Researcher: How does a nanobody grip a surface where aromatic and aliphatic side chains lie among glutamates and glutamines? That is the problem posed by this site, built largely of strands, on the S1 motif domain of the exosome complex exonuclease Dis3 from Schizosaccharomyces pombe.

The target sequence is: GQALKGGVAEEDAYVIKVFKNGFVVFIARFGLEGIVYTKSLSSVLEPNVEYVEDEYKLNIEIRDQPKPQTVQIQMFQQVRVRVTTVRDEHSGKQKVQITLV

The starting nanobody, numbered sequentially rather than by an antibody scheme, is: EVQLVESGGGLVQPGGSLTLSCAASGSISGIQAMAWYRQAPGKKRELVAGIFPGDVTLYMDSVKGRFTISRDNAKNSVYLQMNSLRAEDTAVYYCAARITLRSGRPKLYWGQGTLVTVSS

Predicted structure:
């Protein structure tokens, strides 16, 4: 059966790929992979992102507040994510959204 | 300091089998994940298989059913059993792990690599 039924869940996940503008997480409980784009980490200004390719790492400066907040994401790092299912009323297709908590 | 040491690579004929081993040594507080990557000539390094807490495993599609990842937490070791080997499996295989030392933050470590050649 489907482990996530149109709801919201907070889950442990692991970073399994790192790109210059995002990363992929693996959510073991659901057997799901999903992309988290760095743009999704801020709501006001695009974040400043440093991609350290040979370390499989992103250094992300979130500028939504006067004092910037930094986040580091690296391969195999455990992160906490929110998994949301959303149904597109026009197509009926279910979408899974994954965001950092 | 932490070292990851791979072994078990070599030359094998198509359809053959190899077992890769990787042991982590050092003052290790914990291991969050262990994995095997491979890099063929002219290609980017790619994840082959990973093993995470709770012994949850992940495999790339082309190796599912042929490769098995396992680990021995007491020995801080990870293994890759490779069966039904094909020419496209030829690559340098790297052990990777995210490891916490007693006094440090978790960090990503890589082994030196072991060559697997599948050829008649």
């Amino acid at each position: 059966g489907q482990a996530l039924k149109g709801g919201v869940a907070e889950e442990d996940a692991y970073v399994i790929k790192v790109f210059k503008n995002g990363f992929v997480v693996f959510i073991a409980r659901f057997g799901l992979e999903g992309i988290v784009y760095t743009k999704s980490l801020s709501s006001v200004l695009e974040p400043n992102v440093e991609y350290v390719e040979d370390e499989y790492k992103l250094n992300i400066e979130i500028r939504d507040q006067p004092k910037p907040q930094t986040v580091q994401i690296q391969m195999f790092q455990q992160v906490r994510v929110r998994v949301t299912t959303v149904r597109d009323e026009h197509s009926g297709k279910q979408k899974v959204q994954i965001t950092l908590v | 300091e932490v070292q990851l040491v791979e072994s078990g690579g070599g030359l094998v004929q198509p359809g053959g089998s190899l077992t890769l081993s990787c042991a982590a040594s050092g003052s290790i507080s914990g291991i969050q994940a262990m994995a095997w990557y491979r890099q063929a000539p002219g290609k980017k390094r790619e994840l082959v298989a990973g093993i995470f807490p709770g012994d949850v495993t992940l495999y790339m599609d082309s190796v599912k059913g042929r490769f098995t990842i396992s680990r021995d937490n007491a020995k801080n070791s990870v293994y890759l059993q490779m069966n039904s080997l094909r020419a496209e499996d030829t690559a340098v295989y790297y052990c990777a792990a995210r490891i916490t030392l007693r006094s440090g933050r978790p960090k990503l470590y890589w082994g030196q690599g072991t060559l697997v050649t599948v050829s008649s």

Modeller: The structures and binding changes are all computational predictions, not measurements.

Researcher: Binder Val56, in CDR2, rests against target Phe26 and Ala28. How would V56T fare against the starting design, our first parent?

Modeller: Likely on par, so the parent stays. Threonine keeps both contacts, probably because its shape resembles valine's.

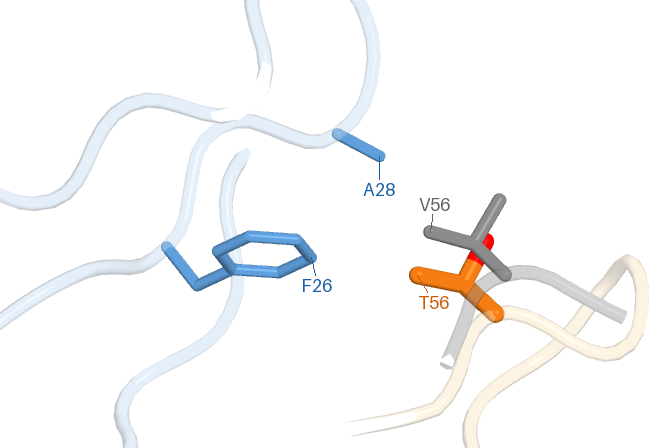
V56T beside target Phe26 and Ala28, with the old side chain gray, the new one orange and target residues blue. Each close-up shows one of several predicted models, with close polar atoms joined by dashes; only those that persist from model to model count as bonds in the text.

Researcher: Binder Leu58, in CDR2, touches target Ile16 and Phe26. True or false: L58D weakens predicted binding.

Modeller: False; it barely shifts, and leucine stays. Aspartate keeps Phe26, loses Ile16 and approaches the like-charged target Glu33. New hydrogen bonds may compensate, from binder Tyr37 to the target's Ile16 backbone and from binder Arg45 to target Tyr56.

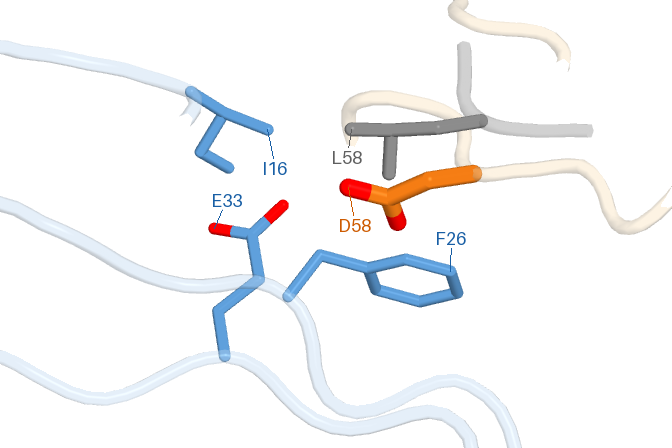
L58D with target Ile16, Phe26 and Glu33.

Researcher: Does L58H, replacing that same leucine over target Ile16 and Phe26, bring stronger binding?

Modeller: No, predicted binding weakens. The variant has no reliable placement, so contacts cannot explain why histidine fares worse than aspartate.

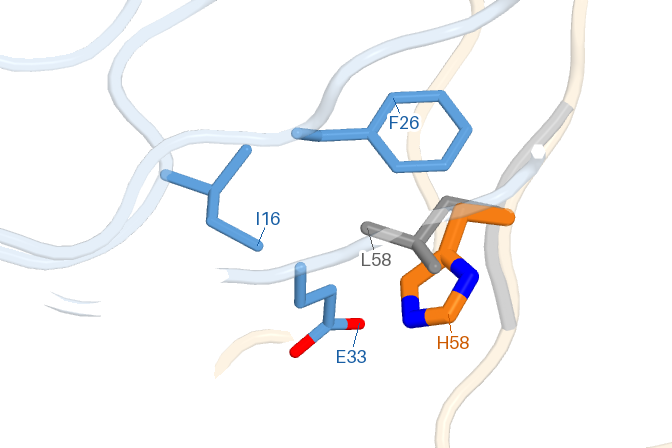
L58H laid onto the parent's pose, with target Ile16, Phe26 and Glu33.

Researcher: Binder Ala96, in CDR3, only grazes target Phe76. What happens with A96S?

Modeller: Predicted binding stays put, and alanine remains. Serine's contact is just as marginal, so its hydroxyl probably matters little.

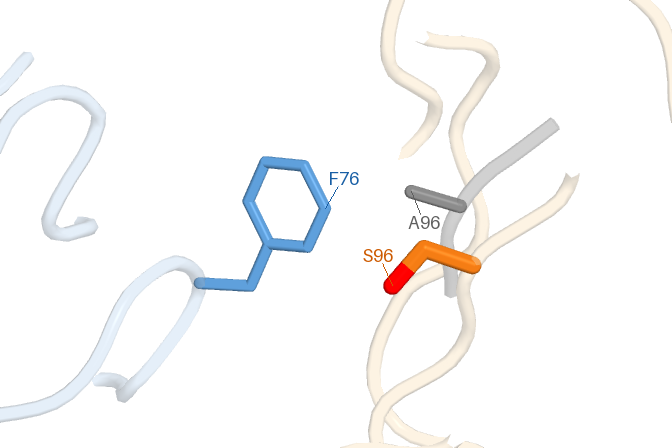
A96S with target Phe76.

Researcher: Binder Ala33, in CDR1, meets target Phe76, while CDR2's Phe52 and Pro53 meet target Tyr14. Do A33W, F52Y and P53W together help or hurt?

Modeller: They hurt predicted binding, and the pose becomes uncertain. The added bulk may crowd the interface, but no single substitution can be blamed.

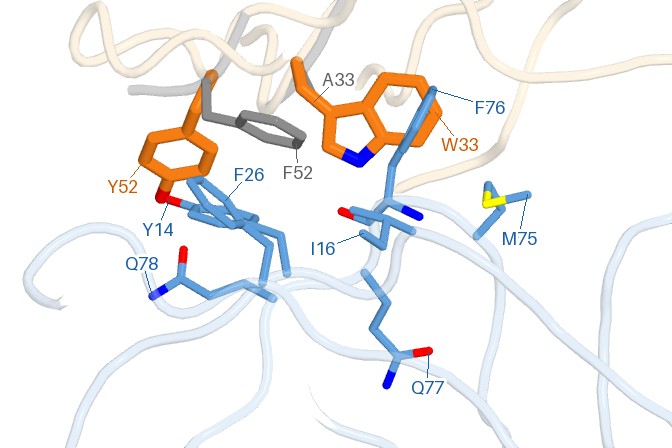
F52Y and A33W laid onto the parent's pose, with target residues including Tyr14 and Phe76.

Researcher: In CDR3, Arg98 hydrogen-bonds to target Gln74 and touches Phe76 and Gln77, while binder Leu108 contacts target Tyr56 and Phe76. Would R98D and L108W, plus V56F beside target Phe26 and Ala28, strengthen binding?

Modeller: No, it is predicted to weaken greatly, with no dependable pose. Reversed charge and larger rings are both plausible causes, which this round cannot separate.

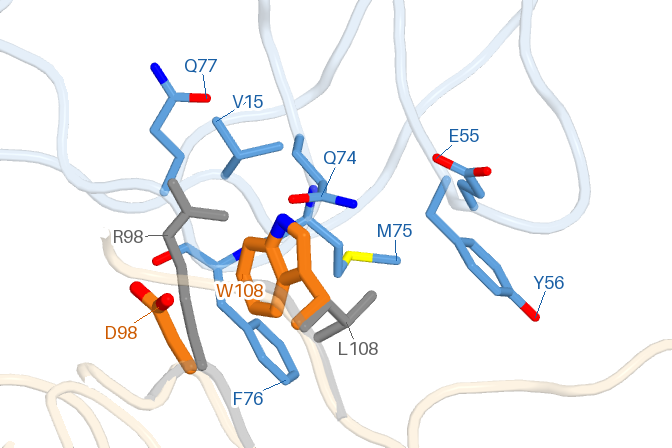
L108W and R98D laid onto the parent's pose, with target residues including Tyr56, Gln74 and Phe76.

Researcher: Were V56L to replace the valine against target Phe26 and Ala28, how would the binder fare?

Modeller: Likely level with the parent, which stays. Leucine keeps Ala28 but loses Phe26, suggesting that this particular contact is dispensable.

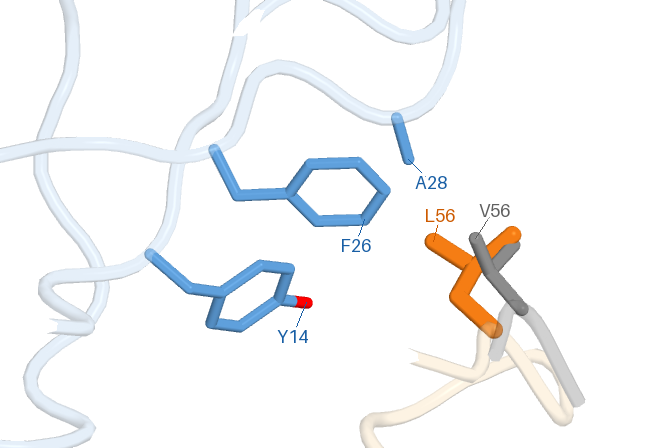
V56L with target Tyr14, Phe26 and Ala28.

Researcher: Binder Thr57, in CDR2, hardly reaches target Phe26. True or false: T57L weakens binding.

Modeller: False; predicted binding scarcely moves, so threonine stays. Leucine remains just as peripheral, apparently with little surface to bury against.

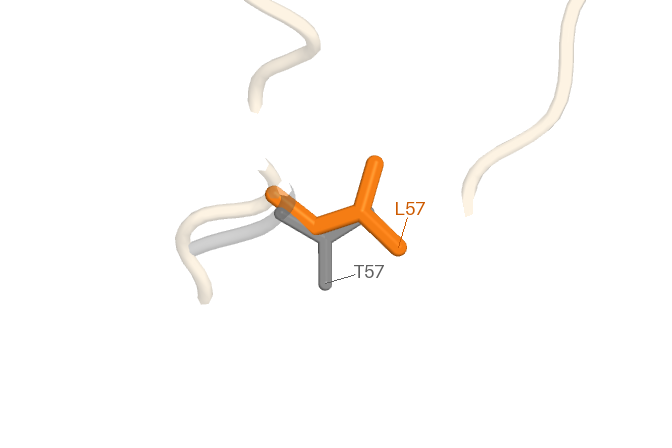
T57L, with no target residue close enough to draw.

Researcher: Binder Arg98 hydrogen-bonds to target Gln74 and lies against Phe76 and Gln77. Does R98L bring stronger binding?

Modeller: Yes, stronger binding is predicted, and this becomes the parent. Leucine gives up the hydrogen bond and Gln77, packing against Gln74 and Phe76. A nonpolar side chain is probably cheaper to bury beside that ring than a charged one.

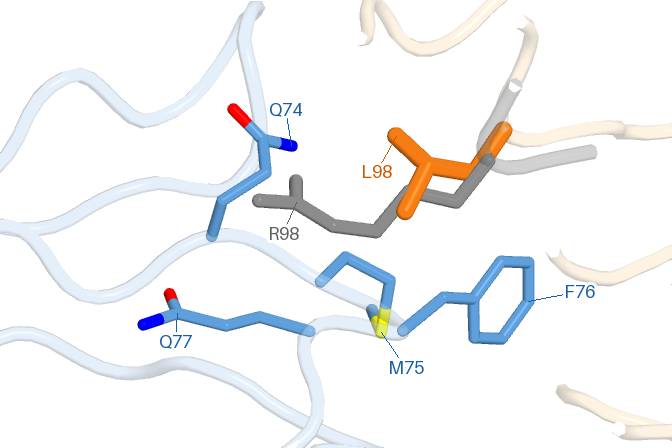
R98L with target Gln74, Met75, Phe76 and Gln77.

Researcher: Binder Gln32, in CDR1, makes no lasting target contact. What happens with Q32L?

Modeller: Predicted binding goes down, so glutamine stays. Leucine makes no lasting contact either, leaving the loss unexplained.

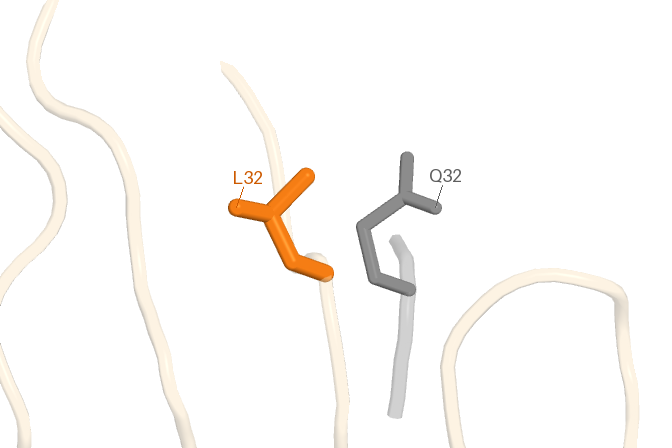
Q32L, with no target residue close enough to draw.

Researcher: In this parent, binder Phe52 touches target Tyr14 and Phe76, binder Pro53 touches Tyr14, and binder Leu108 touches target Tyr56, Met75 and Phe76. Do F52W, P53L and L108M together help or hurt?

Modeller: They help predicted binding, and all enter the parent. Trp52 spans target Tyr14, Ile16 and Phe76 and hydrogen-bonds to the Phe76 backbone. Leu53 has no steady contact, Met108 keeps leucine's partners, and binder Val56 moves from target Ala28 to Tyr14. Tryptophan's broader ring and NH could explain the gain, though this round does not isolate it.

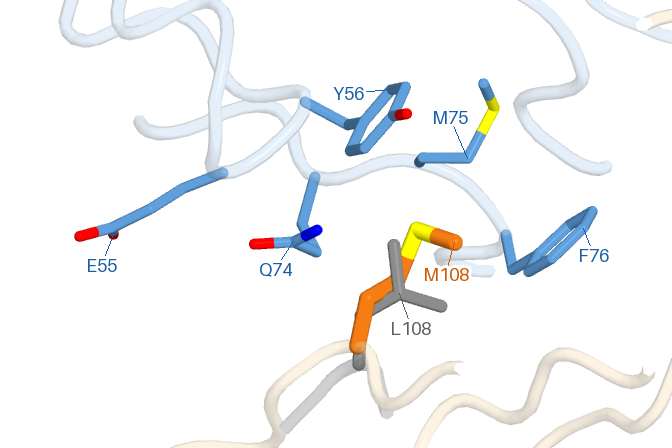
L108M with target Glu55, Tyr56, Gln74, Met75 and Phe76.

Researcher: With binder Val56 now against target Tyr14, would V56N strengthen binding?

Modeller: No, predicted binding falls sharply, without a trustworthy pose. An amide may be costly to bury there. Threonine and leucine are tolerated, but they are less polar and belong to rounds with a different parent.

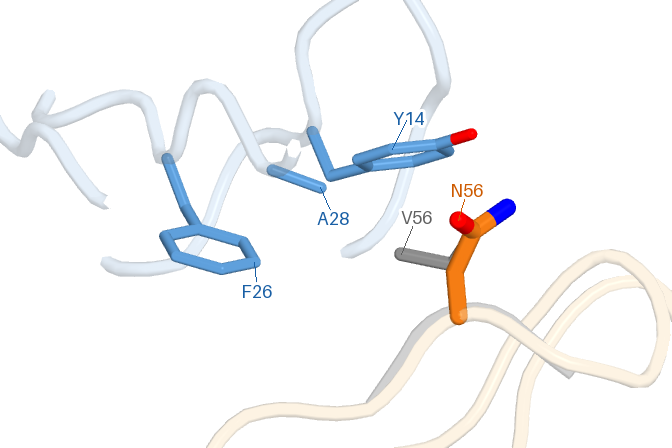
V56N laid onto the parent's pose, with target Tyr14, Phe26 and Ala28.

Researcher: Binder Ala33 sits against target Phe76. How would A33Y fare relative to the parent?

Modeller: Likely far worse, with no reliable placement. Alanine probably leaves room for the target's ring that tyrosine would fill.

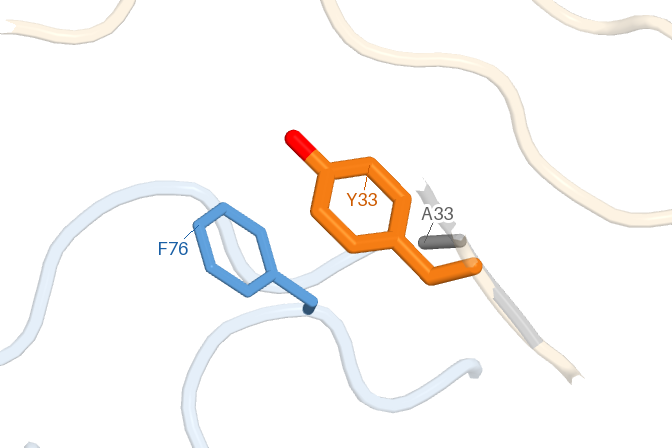
A33Y with target Phe76.

Researcher: Binder Trp52 contacts target Tyr14, Ile16 and Phe76; binder Leu58, target Ile16 and Phe26; and binder Leu98, target Gln74 and Phe76. True or false: W52E, L58Y and L98I together weaken binding.

Modeller: True, predicted binding becomes much weaker and the pose is unresolved. Putting a carboxylate on a nonpolar patch is a plausible cause, but the other substitutions may contribute.

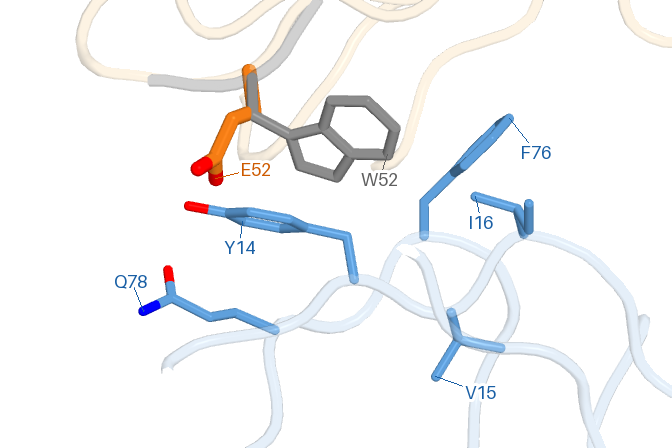
W52E laid onto the parent's pose, with target residues including Tyr14, Ile16 and Phe76.

Researcher: Binder Leu58 still covers target Ile16 and Phe26. Does L58W bring stronger binding?

Modeller: Yes, predicted binding improves, and Trp58 joins the parent. It keeps both contacts and adds a hydrogen bond to target Glu33. The indole seems to combine broad packing with a well-placed donor, which the smaller histidine may not manage.

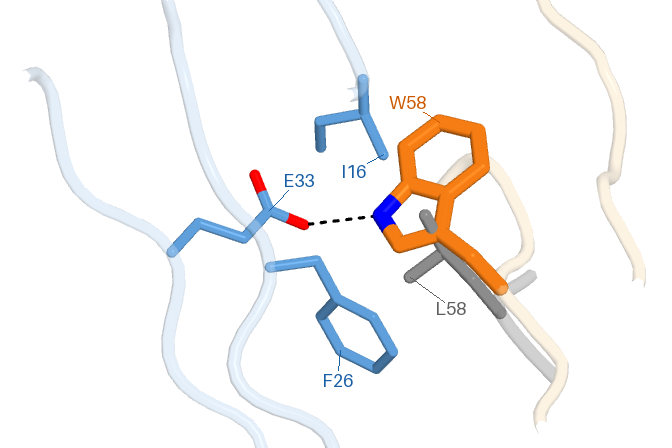
L58W with target Ile16, Phe26 and Glu33.

Researcher: Binder Met108 lies against target Tyr56, Met75 and Phe76. What happens with M108W?

Modeller: Predicted binding drops steeply. Tryptophan retains only Phe76, suggesting that its rigid bulk cannot settle where methionine does.

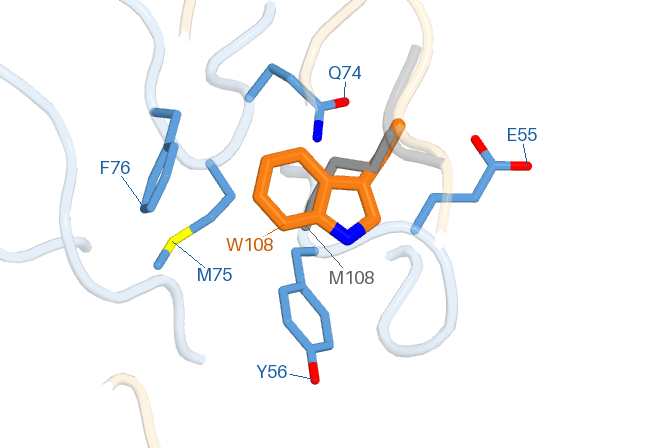
M108W with target residues including Tyr56, Met75 and Phe76.

Researcher: Does M108S, replacing the same methionine with the same partners, help or hurt?

Modeller: It hurts predicted binding. Serine merely brushes target Gln74 and Met75, and is probably too short to fill the space. Binder Leu47 gains contact with target Ile16, binder Ala96 with target Phe76, and the binder's Pro106 backbone hydrogen-bonds to Gln74, apparently without making up the loss.

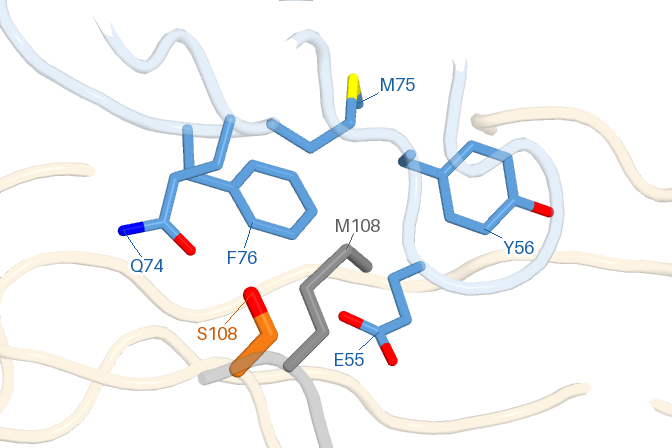
M108S with target residues including Tyr56, Gln74 and Met75.

Researcher: Would M108L, again at the methionine against target Tyr56, Met75 and Phe76, strengthen binding?

Modeller: No, predicted binding stays about the same, and methionine remains. Leucine keeps Tyr56 and Phe76, which seems sufficient. That suggests the earlier joint gain owes more to F52W or P53L than to L108M.

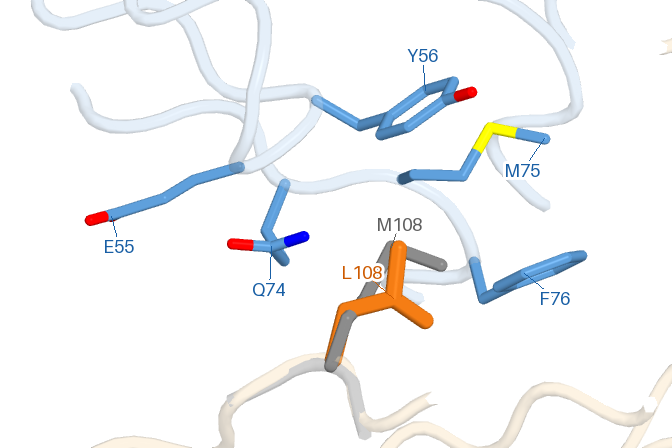
M108L with target residues including Tyr56, Met75 and Phe76.

Researcher: Which design comes out best overall?

Modeller: The one carrying F52W, P53L, L58W, R98L and L108M. It is predicted to bind far better than the start, with a confidently modelled interface.

Its sequence is: EVQLVESGGGLVQPGGSLTLSCAASGSISGIQAMAWYRQAPGKKRELVAGIWLGDVTWYMDSVKGRFTISRDNAKNSVYLQMNSLRAEDTAVYYCAALITLRSGRPKMYWGQGTLVTVSS

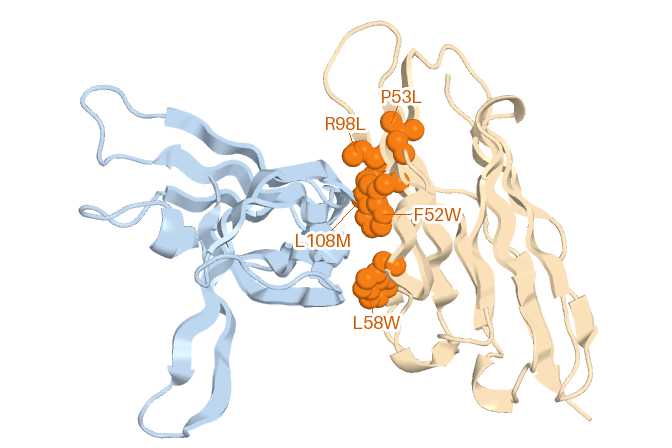
The final complex, with the target pale blue, the binder pale orange and side chains that differ from the start as orange spheres.

Researcher: What does this target want from a binder?

Modeller: The predictions favor a largely nonpolar enclosure for target Phe76, formed by binder Ala33, Ala35, Tyr37, Leu47, Trp52, Leu98 and Met108. Within it, they prefer a small residue at 33, leucine over arginine at 98, and methionine or leucine at 108, which joins binder Trp110 against target Tyr56.

They also favor tryptophans at binder positions 52 and 58, covering the target's Tyr14, Ile16 and Phe26 while hydrogen-bonding to its Phe76 backbone and Glu33. Of these, only Trp58 has its benefit isolated. Binder Arg105 hydrogen-bonds to target Gln72, though its contribution is untested.

On the binder, the predictions argue against tyrosine at 33, asparagine at 56, histidine at 58, tryptophan or serine at 108 and, for unclear reasons, leucine at 32. Acidic residues at 52 and 98 are suspect too, but that evidence comes only from combined substitutions.